# Fitting a helical minibinder to a RidA family protein

How can a small binder grip a surface that mixes acidic and basic side chains with nonpolar patches and exposed backbone? This site on a RidA family protein poses that problem: covering nonpolar atoms is generally favorable, but polar groups stripped of water need new partners.

Target sequence: MTSDAVRRVQGTNPWEETLGSARAVAAGDRVLVAGTTAFRGDVLYGEGDPYEQTKVAFTSALEAIGEFGLGIGSVIRTRLHLAHARDVDAAGRAHKELFDAVRPVTTLLVVEGFVDSRVLVSVELEAFRGAVTS

Starting binder, 69 residues: NSWRAYALELADHYVRRIREYEAAGTEEGRRDAEAYRNSAANSVNIFGAIYGEEAKEEYLRELERRLSQ

Predicted starting complex, target first:
């Protein structure tokens, strides 16, 4: 990466306007992706299914780093926020299936909940251009 | 909520972005398009893990059809 410029992209999450935040930010070699759920527009994929919600949410977050030319091999950190402790095994399985070959540092927390009660999982990720690409 | 709707939306997303990168007409745009084609290919495996082999095959067909235009 030869540019010092910070690039920001907006997404479709109405909370971006409410909070004054971006969908994703590229700063030098790093790309940071905001909290992401399994909503795509007004449609929630995987209602009642923390495994599906985890996979869909990470797929959307990976789309965001793809906007900056990076793929899953560049991911160095993931975070998972779960509405319920009972969902840890399902979300963990989904994460392992996606990232076992990549091995990002990972934080998994159980939180009080989300604004929309149907959301079981919200994820974040960070990518670094100097990491292994694929 | 149908995986078919999700598959179509994903295919539209990847193809639209790839075309936009290619349309820039720069070496950087061509590199980004190629990287995003690789991201699209990876998404097929993720889709199959979620919804099974039939869904994976249909998503792959939709993606390939759009990319070949």
């Amino acid at each position: 990466m030869t540019s010092d410029a910070v690039r920001r992209v907006q997404g479709t999450n109405p909370w971006e306007e409410t909070l004054g935040s971006a969908r994703a930010v590229a700063a030098g070699d790093r790309v940071l992706v905001a909290g992401t759920t399994a909503f795509r527009g007004d449609v929630l994929y995987g209602e009642g299914d923390p495994y599906e919600q985890t996979k869909v949410a990470f797929t959307s977050a990976l789309e965001a780093i793809g906007e900056f030319g990076l793929g899953i091999g560049s991911v160095i950190r993931t975070r998972l926020h779960l509405a319920h402790a009972r969902d840890v095994d399902a979300a963990g399985r989904a994460h392992k299936e996606l990232f076992d070959a990549v091995r990002p540092v990972t934080t998994l927390l159980v939180v009080e909940g989300f604004v929309d009660s149907r959301v079981l999982v919200s994820v974040e990720l960070e990518a670094f251009r100097g990491a292994v690409t694929s | 909520n149908s995986w078919r709707a999700y598959a179509l939306e994903l295919a539209d997303h990847y193809v639209r972005r790839i075309r936009e990168y290619e349309a820039a007409g720069t070496e950087e745009g061509r590199r980004d398009a190629e990287a995003y084609r690789n991201s699209a290919a990876n998404s097929v495996n993720i889709f199959g893990a979620i919804y099974g082999e039939e869904a994976k095959e249909e998503y792959l067909r939709e993606l390939e059809r759009r990319l070949s235009q």

All structures and outcomes here come from computed predictions, not affinity measurements. Each design mutates the baseline, the best binder so far, and is compared with it.

## Design 1: p.Tyr6Arg + p.Glu9Asp

What happens when helix 1 trades a ring for a cation and shortens an acid?

Prediction: The design ranks worse. In the baseline, binder Tyr6 rests against target Arg40, Tyr45 and Val56, while binder Glu9 forms a salt bridge with that arginine. The mutant cannot be placed reliably. The two arginines may repel, but neither mutation is tested alone.

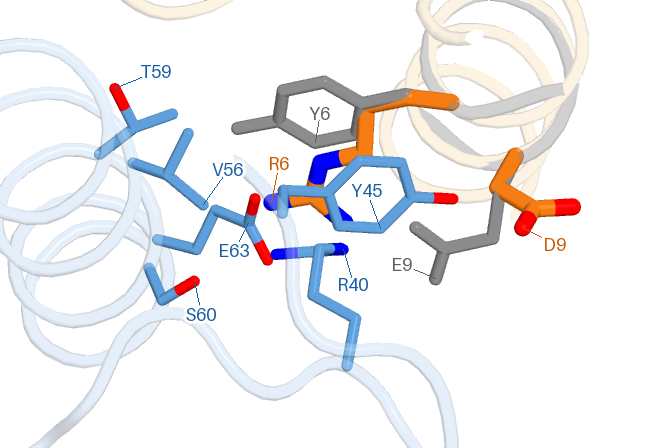
Binder p.Tyr6Arg + p.Glu9Asp overlaid on the baseline pose near target Arg40, Tyr45 and Val56, with old side chains gray, new ones orange and target residues blue. Throughout, dashed lines are the polar contacts of just the one model drawn; a bond that most other predictions lack is treated as absent in the text.

## Design 2: p.Tyr36Leu

Can leucine replace a tyrosine in helix 2?

Prediction: Computed binding goes up, and this becomes the baseline. Binder Tyr36 touches target Gly66 and hydrogen-bonds to the Glu63 backbone. Leu36 gives up that bond but lies against target Gly66 and Glu67, suggesting that a compact nonpolar group fits this helical surface better.

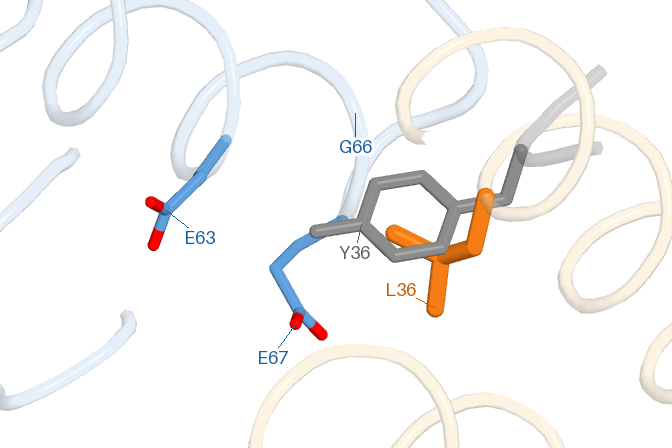
Binder p.Tyr36Leu beside target Glu63, Gly66 and Glu67.

## Design 3: p.Tyr6Trp

How does a larger ring fare at position 6?

Prediction: It ranks far worse. Baseline Tyr6 contacts target Arg40, Tyr45 and Val56, with a backbone hydrogen bond to Tyr45. Tryptophan yields no dependable binding arrangement, so aromatic character alone seems insufficient.

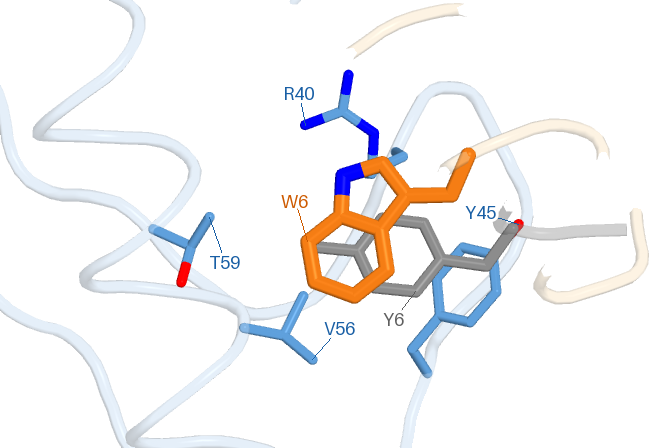
Binder p.Tyr6Trp among target Arg40, Tyr45 and Val56.

## Design 4: p.Ala35His

What follows when a methyl side chain gains an imidazole ring?

Prediction: The mutation is expected to hurt greatly. Binder Ala35, in helix 2, sits against Gly69 in a target loop. With histidine the binder's placement becomes uncertain, perhaps because this close approach leaves no room for a ring.

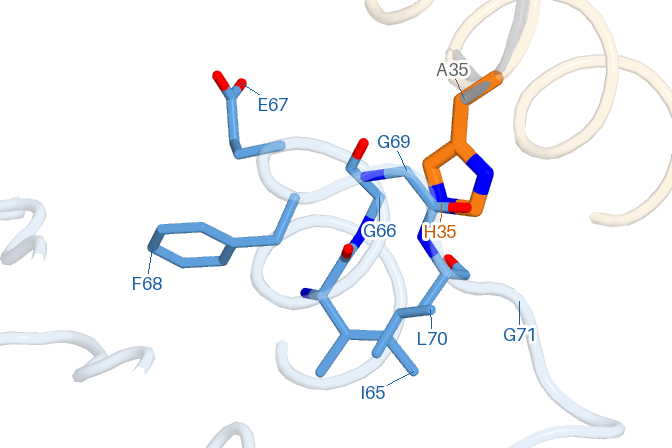
Binder p.Ala35His overlaid on the baseline pose near target Gly66 and Gly69.

## Design 5: p.Tyr6Ile + p.Glu9Tyr

Can the tyrosine move one helical turn, leaving isoleucine behind?

Prediction: The modelled interaction gets much weaker. No reliable pose replaces the one in which binder Tyr6 and Glu9 both engage target Arg40. Isoleucine lacks a flat face and tyrosine lacks a negative charge, and either loss could matter.

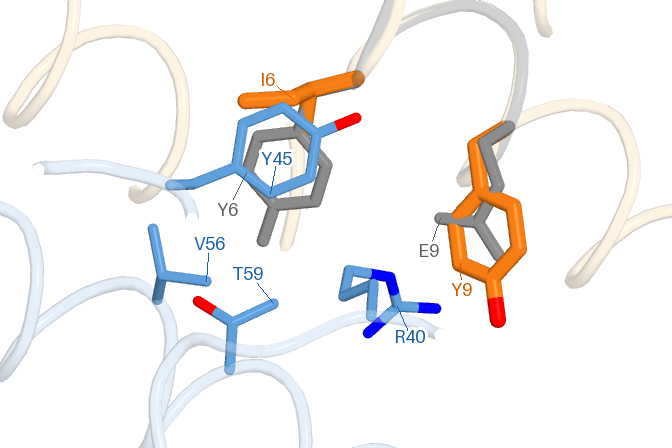
Binder p.Tyr6Ile + p.Glu9Tyr overlaid on the baseline pose near target Arg40 and Tyr45.

## Design 6: p.Tyr6Glu

Does an acid suit position 6?

Prediction: Computed binding goes down sharply. Glutamate could in principle pair with target Arg40, yet no convincing complex emerges. Charge apparently cannot replace the ring's packing against target Arg40, Tyr45 and Val56.

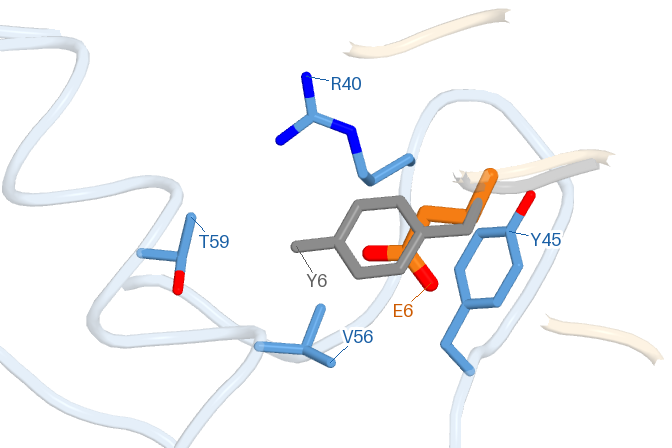
Binder p.Tyr6Glu overlaid on the baseline pose near target Arg40, Tyr45 and Val56.

## Design 7: p.Asn42Glu + p.Ile50Met

What do two longer side chains do in helix 2?

Prediction: The design ranks better, and both mutations are kept. Binder Asn42 only grazes target Leu62 and Ile72, whereas Glu42 contacts Ile72 and hydrogen-bonds to its backbone. Binder Ile50 touches target Glu52 and Lys55, while flexible Met50 meets Lys55 and Val56. Added reach may help, though the credit cannot be divided.

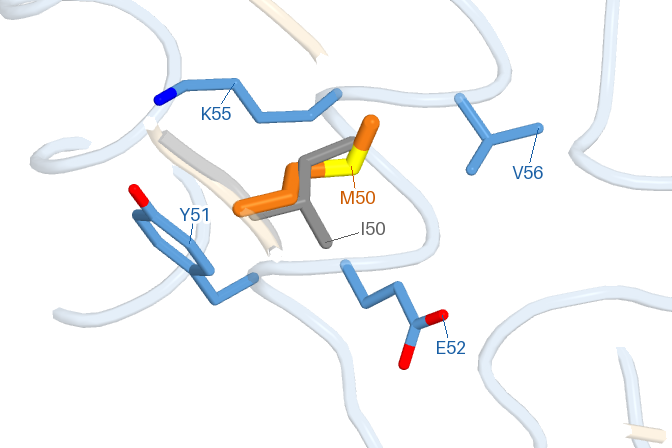
Binder p.Ile50Met beside target Glu52, Lys55 and Val56.

## Design 8: p.Glu9Asp + p.Val44Leu

How does a shorter acid combine with a larger nonpolar residue?

Prediction: The modelled interaction gets much stronger, giving a new baseline. Binder Asp9 keeps glutamate's packing and salt bridge with target Arg40, and adds packing and a hydrogen bond with target Tyr45. Neither valine nor leucine at binder position 44 steadily touches the target. A better-placed carboxylate is a plausible explanation, but Leu44 could contribute through the binder's fold.

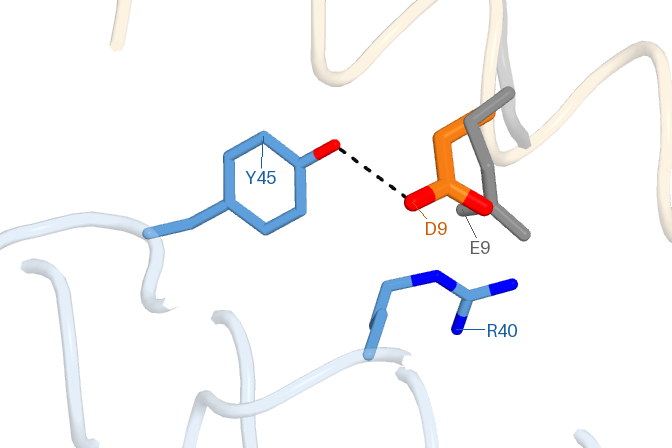
Binder p.Glu9Asp beside target Arg40 and Tyr45.

## Design 9: p.Tyr6Asp + p.Arg17Tyr

What if helix 1 loses one tyrosine and gains another farther along?

Prediction: This ranks far worse. Aspartate removes the ring that meets target Arg40, Tyr45 and Val56, and neutral Tyr17 cannot reproduce binder Arg17's salt bridge to target Glu67. The pose is uncertain, and either change may be responsible.

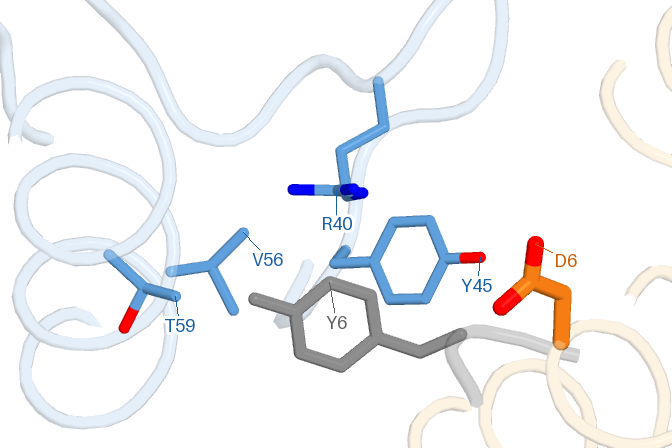
Binder p.Tyr6Asp near target Arg40, Tyr45 and Val56.

## Design 10: p.Leu36Tyr + p.Glu42Asn

How do these two starting residues perform in the present baseline?

Prediction: The predicted effect is strongly negative. Binder Leu36 touches target Glu67; Tyr36 adds contact with Gly66 and hydrogen bonds to Glu67 and the Glu63 backbone. However, binder Asn42 loses glutamate's hold on target Gly71 and Ile72, and binder Asn1 releases target Val43, Leu44 and Tyr45. The new bonds seem not to offset these losses.

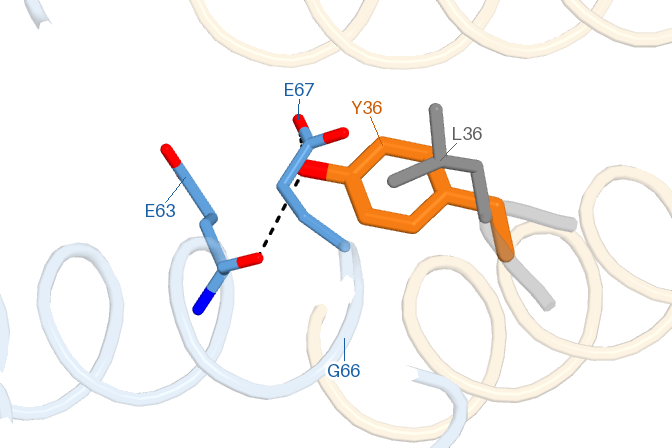
Binder p.Leu36Tyr beside target Glu63, Gly66 and Glu67.

## Design 11: p.Ile46Ser

Does a small polar residue suit position 46 in helix 2?

Prediction: Computed binding goes down. Binder Ile46 rests on target Leu98, whereas Ser46 touches and hydrogen-bonds to target Lys55. The binder shifts, and its Asp9 loses the hydrogen bond to target Tyr45. The nonpolar contact may help keep the whole interface aligned.

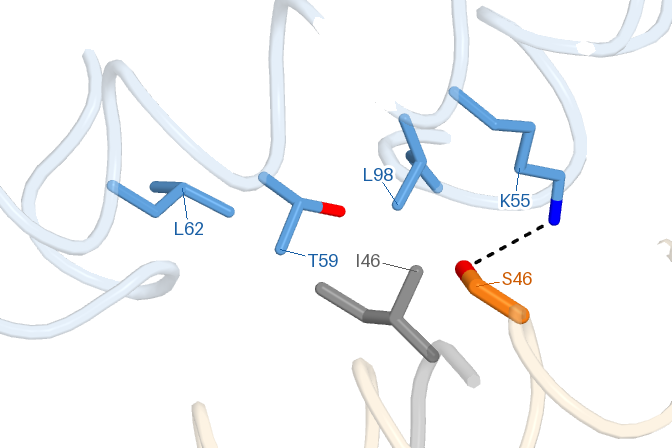
Binder p.Ile46Ser near target Lys55 and Leu98.

## Design 12: p.Asp9Met + p.Arg17Ser

What comes of neutralizing two charges on helix 1?

Prediction: The pair is expected to hurt considerably. Baseline Asp9 and Arg17 form salt bridges with target Arg40 and Glu67, respectively. Neither replacement can do so, which may explain why the mutant has no well-defined placement.

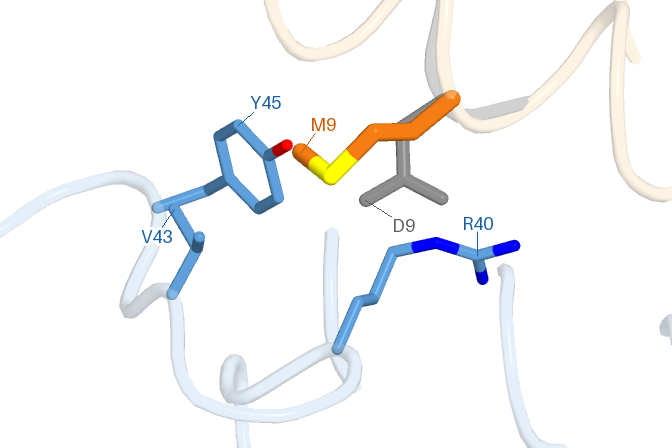
Binder p.Asp9Met overlaid on the baseline pose near target Arg40, Val43 and Tyr45.

## Design 13: p.Asp9His + p.Ile46Leu

Can histidine stand in for aspartate, and leucine for its isomer?

Prediction: The design ranks far worse. Binder His9 still touches target Arg40 but loses the salt bridge and the contacts with target Tyr45. Binder Leu46 merely brushes target Leu62, Ile72 and Leu98, where isoleucine sits against Leu98. Both charge and branching may matter.

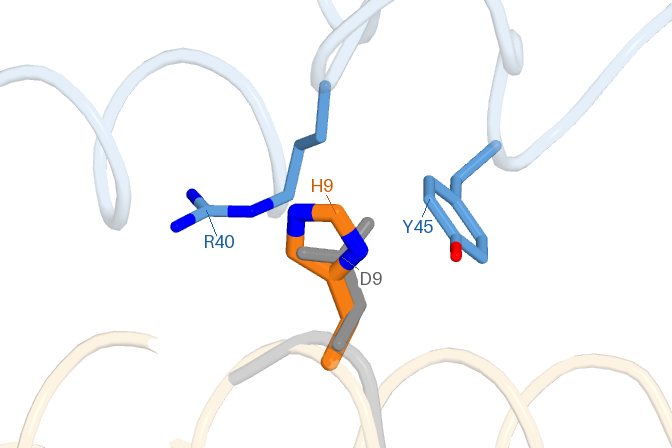
Binder p.Asp9His beside target Arg40 and Tyr45.

## Design 14: p.Ala5Met + p.Asp9Met

What do two methionines offer helix 1?

Prediction: Computed binding goes down steeply, with no trustworthy pose. Binder Ala5 scarcely reaches target Tyr45, while Asp9 bonds to both target Arg40 and Tyr45. Losing the carboxylate is a likely cost, although crowding by Met5 cannot be excluded.

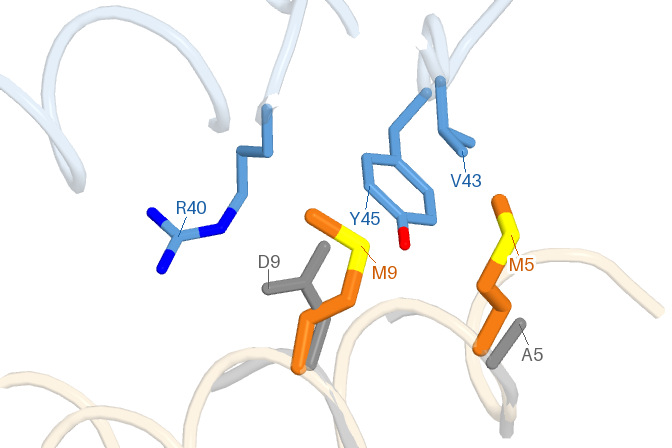
Binder p.Ala5Met + p.Asp9Met overlaid on the baseline pose near target Arg40, Val43 and Tyr45.

## Design 15: p.Glu42Leu

What happens when position 42 turns nonpolar?

Prediction: Computed binding is essentially unchanged, and the baseline keeps Glu42. Leucine exchanges the contacts with target Gly71 and Ile72 for packing against target Leu62. Binder Tyr14, Arg17 and Ser39 gain contacts with target Glu63 as binder Asn1 loses its loop contacts. These changes may cancel, and the bond to the target Ile72 backbone appears replaceable.

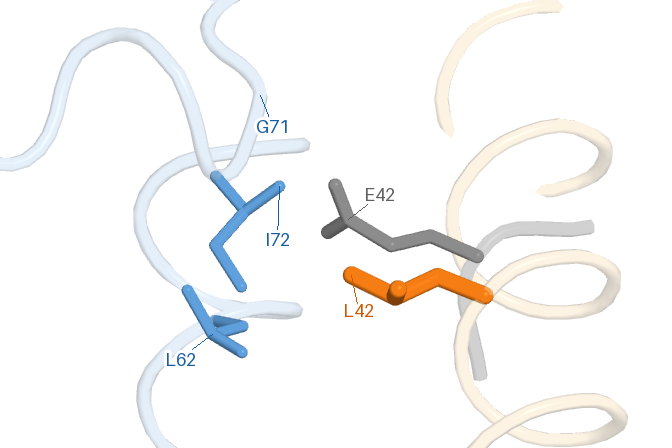
Binder p.Glu42Leu near target Leu62, Gly71 and Ile72.

## Design 16: p.Glu42Asn + p.Met50Ile

What if positions 42 and 50 return to their starting residues?

Prediction: The modelled interaction gets much weaker. Binder Asn42 has no steady partner, unlike Glu42 against target Gly71 and Ile72, and binder Asp9 loses its packing with target Tyr45. Binder Met50 and Ile50 both touch target Glu52 and Lys55 here, which points toward position 42 without isolating it.

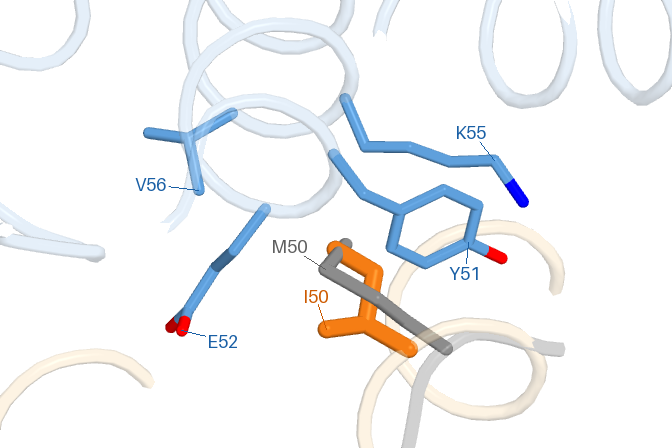
Binder p.Met50Ile beside target Glu52 and Lys55.

## What this target wants from a binder

Design 8 is the best overall and ranks far better than the start. It carries p.Glu9Asp + p.Tyr36Leu + p.Asn42Glu + p.Val44Leu + p.Ile50Met.

Final sequence: NSWRAYALDLADHYVRRIREYEAAGTEEGRRDAEALRNSAAESLNIFGAMYGEEAKEEYLRELERRLSQ

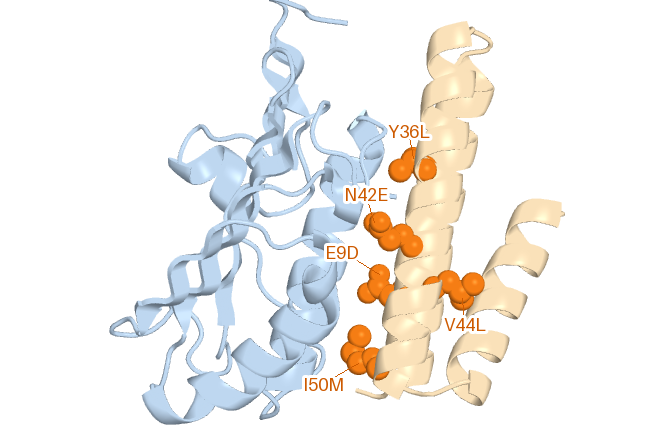
The final complex, with the target pale blue, the binder pale orange and side chains that differ from the start as orange spheres.

On binder helix 1, the predictions favor Tyr6 against target Arg40, Tyr45 and Val56, and a short acid at position 9 that engages both Arg40 and Tyr45. The best design also meets target Glu63 with His13 and Tyr14, and target Glu67 with Arg17 and Tyr21, though none of these four is mutated alone.

On helix 2, they favor small Ala35, leucine at 36, and Ile46 against target Leu98. Position 42 seems to need a side chain that reaches the target, with glutamate and leucine performing alike. Leu44 and Met50 belong to favorable pairs, but their separate value is unknown.

The predictions argue against replacing binder Tyr6, putting a bulky ring at 35, or trading nonpolar packing at 46 for a hydrogen bond. They also disfavor every tested combination that removes the acid at 9, removes Arg17 or restores Asn42.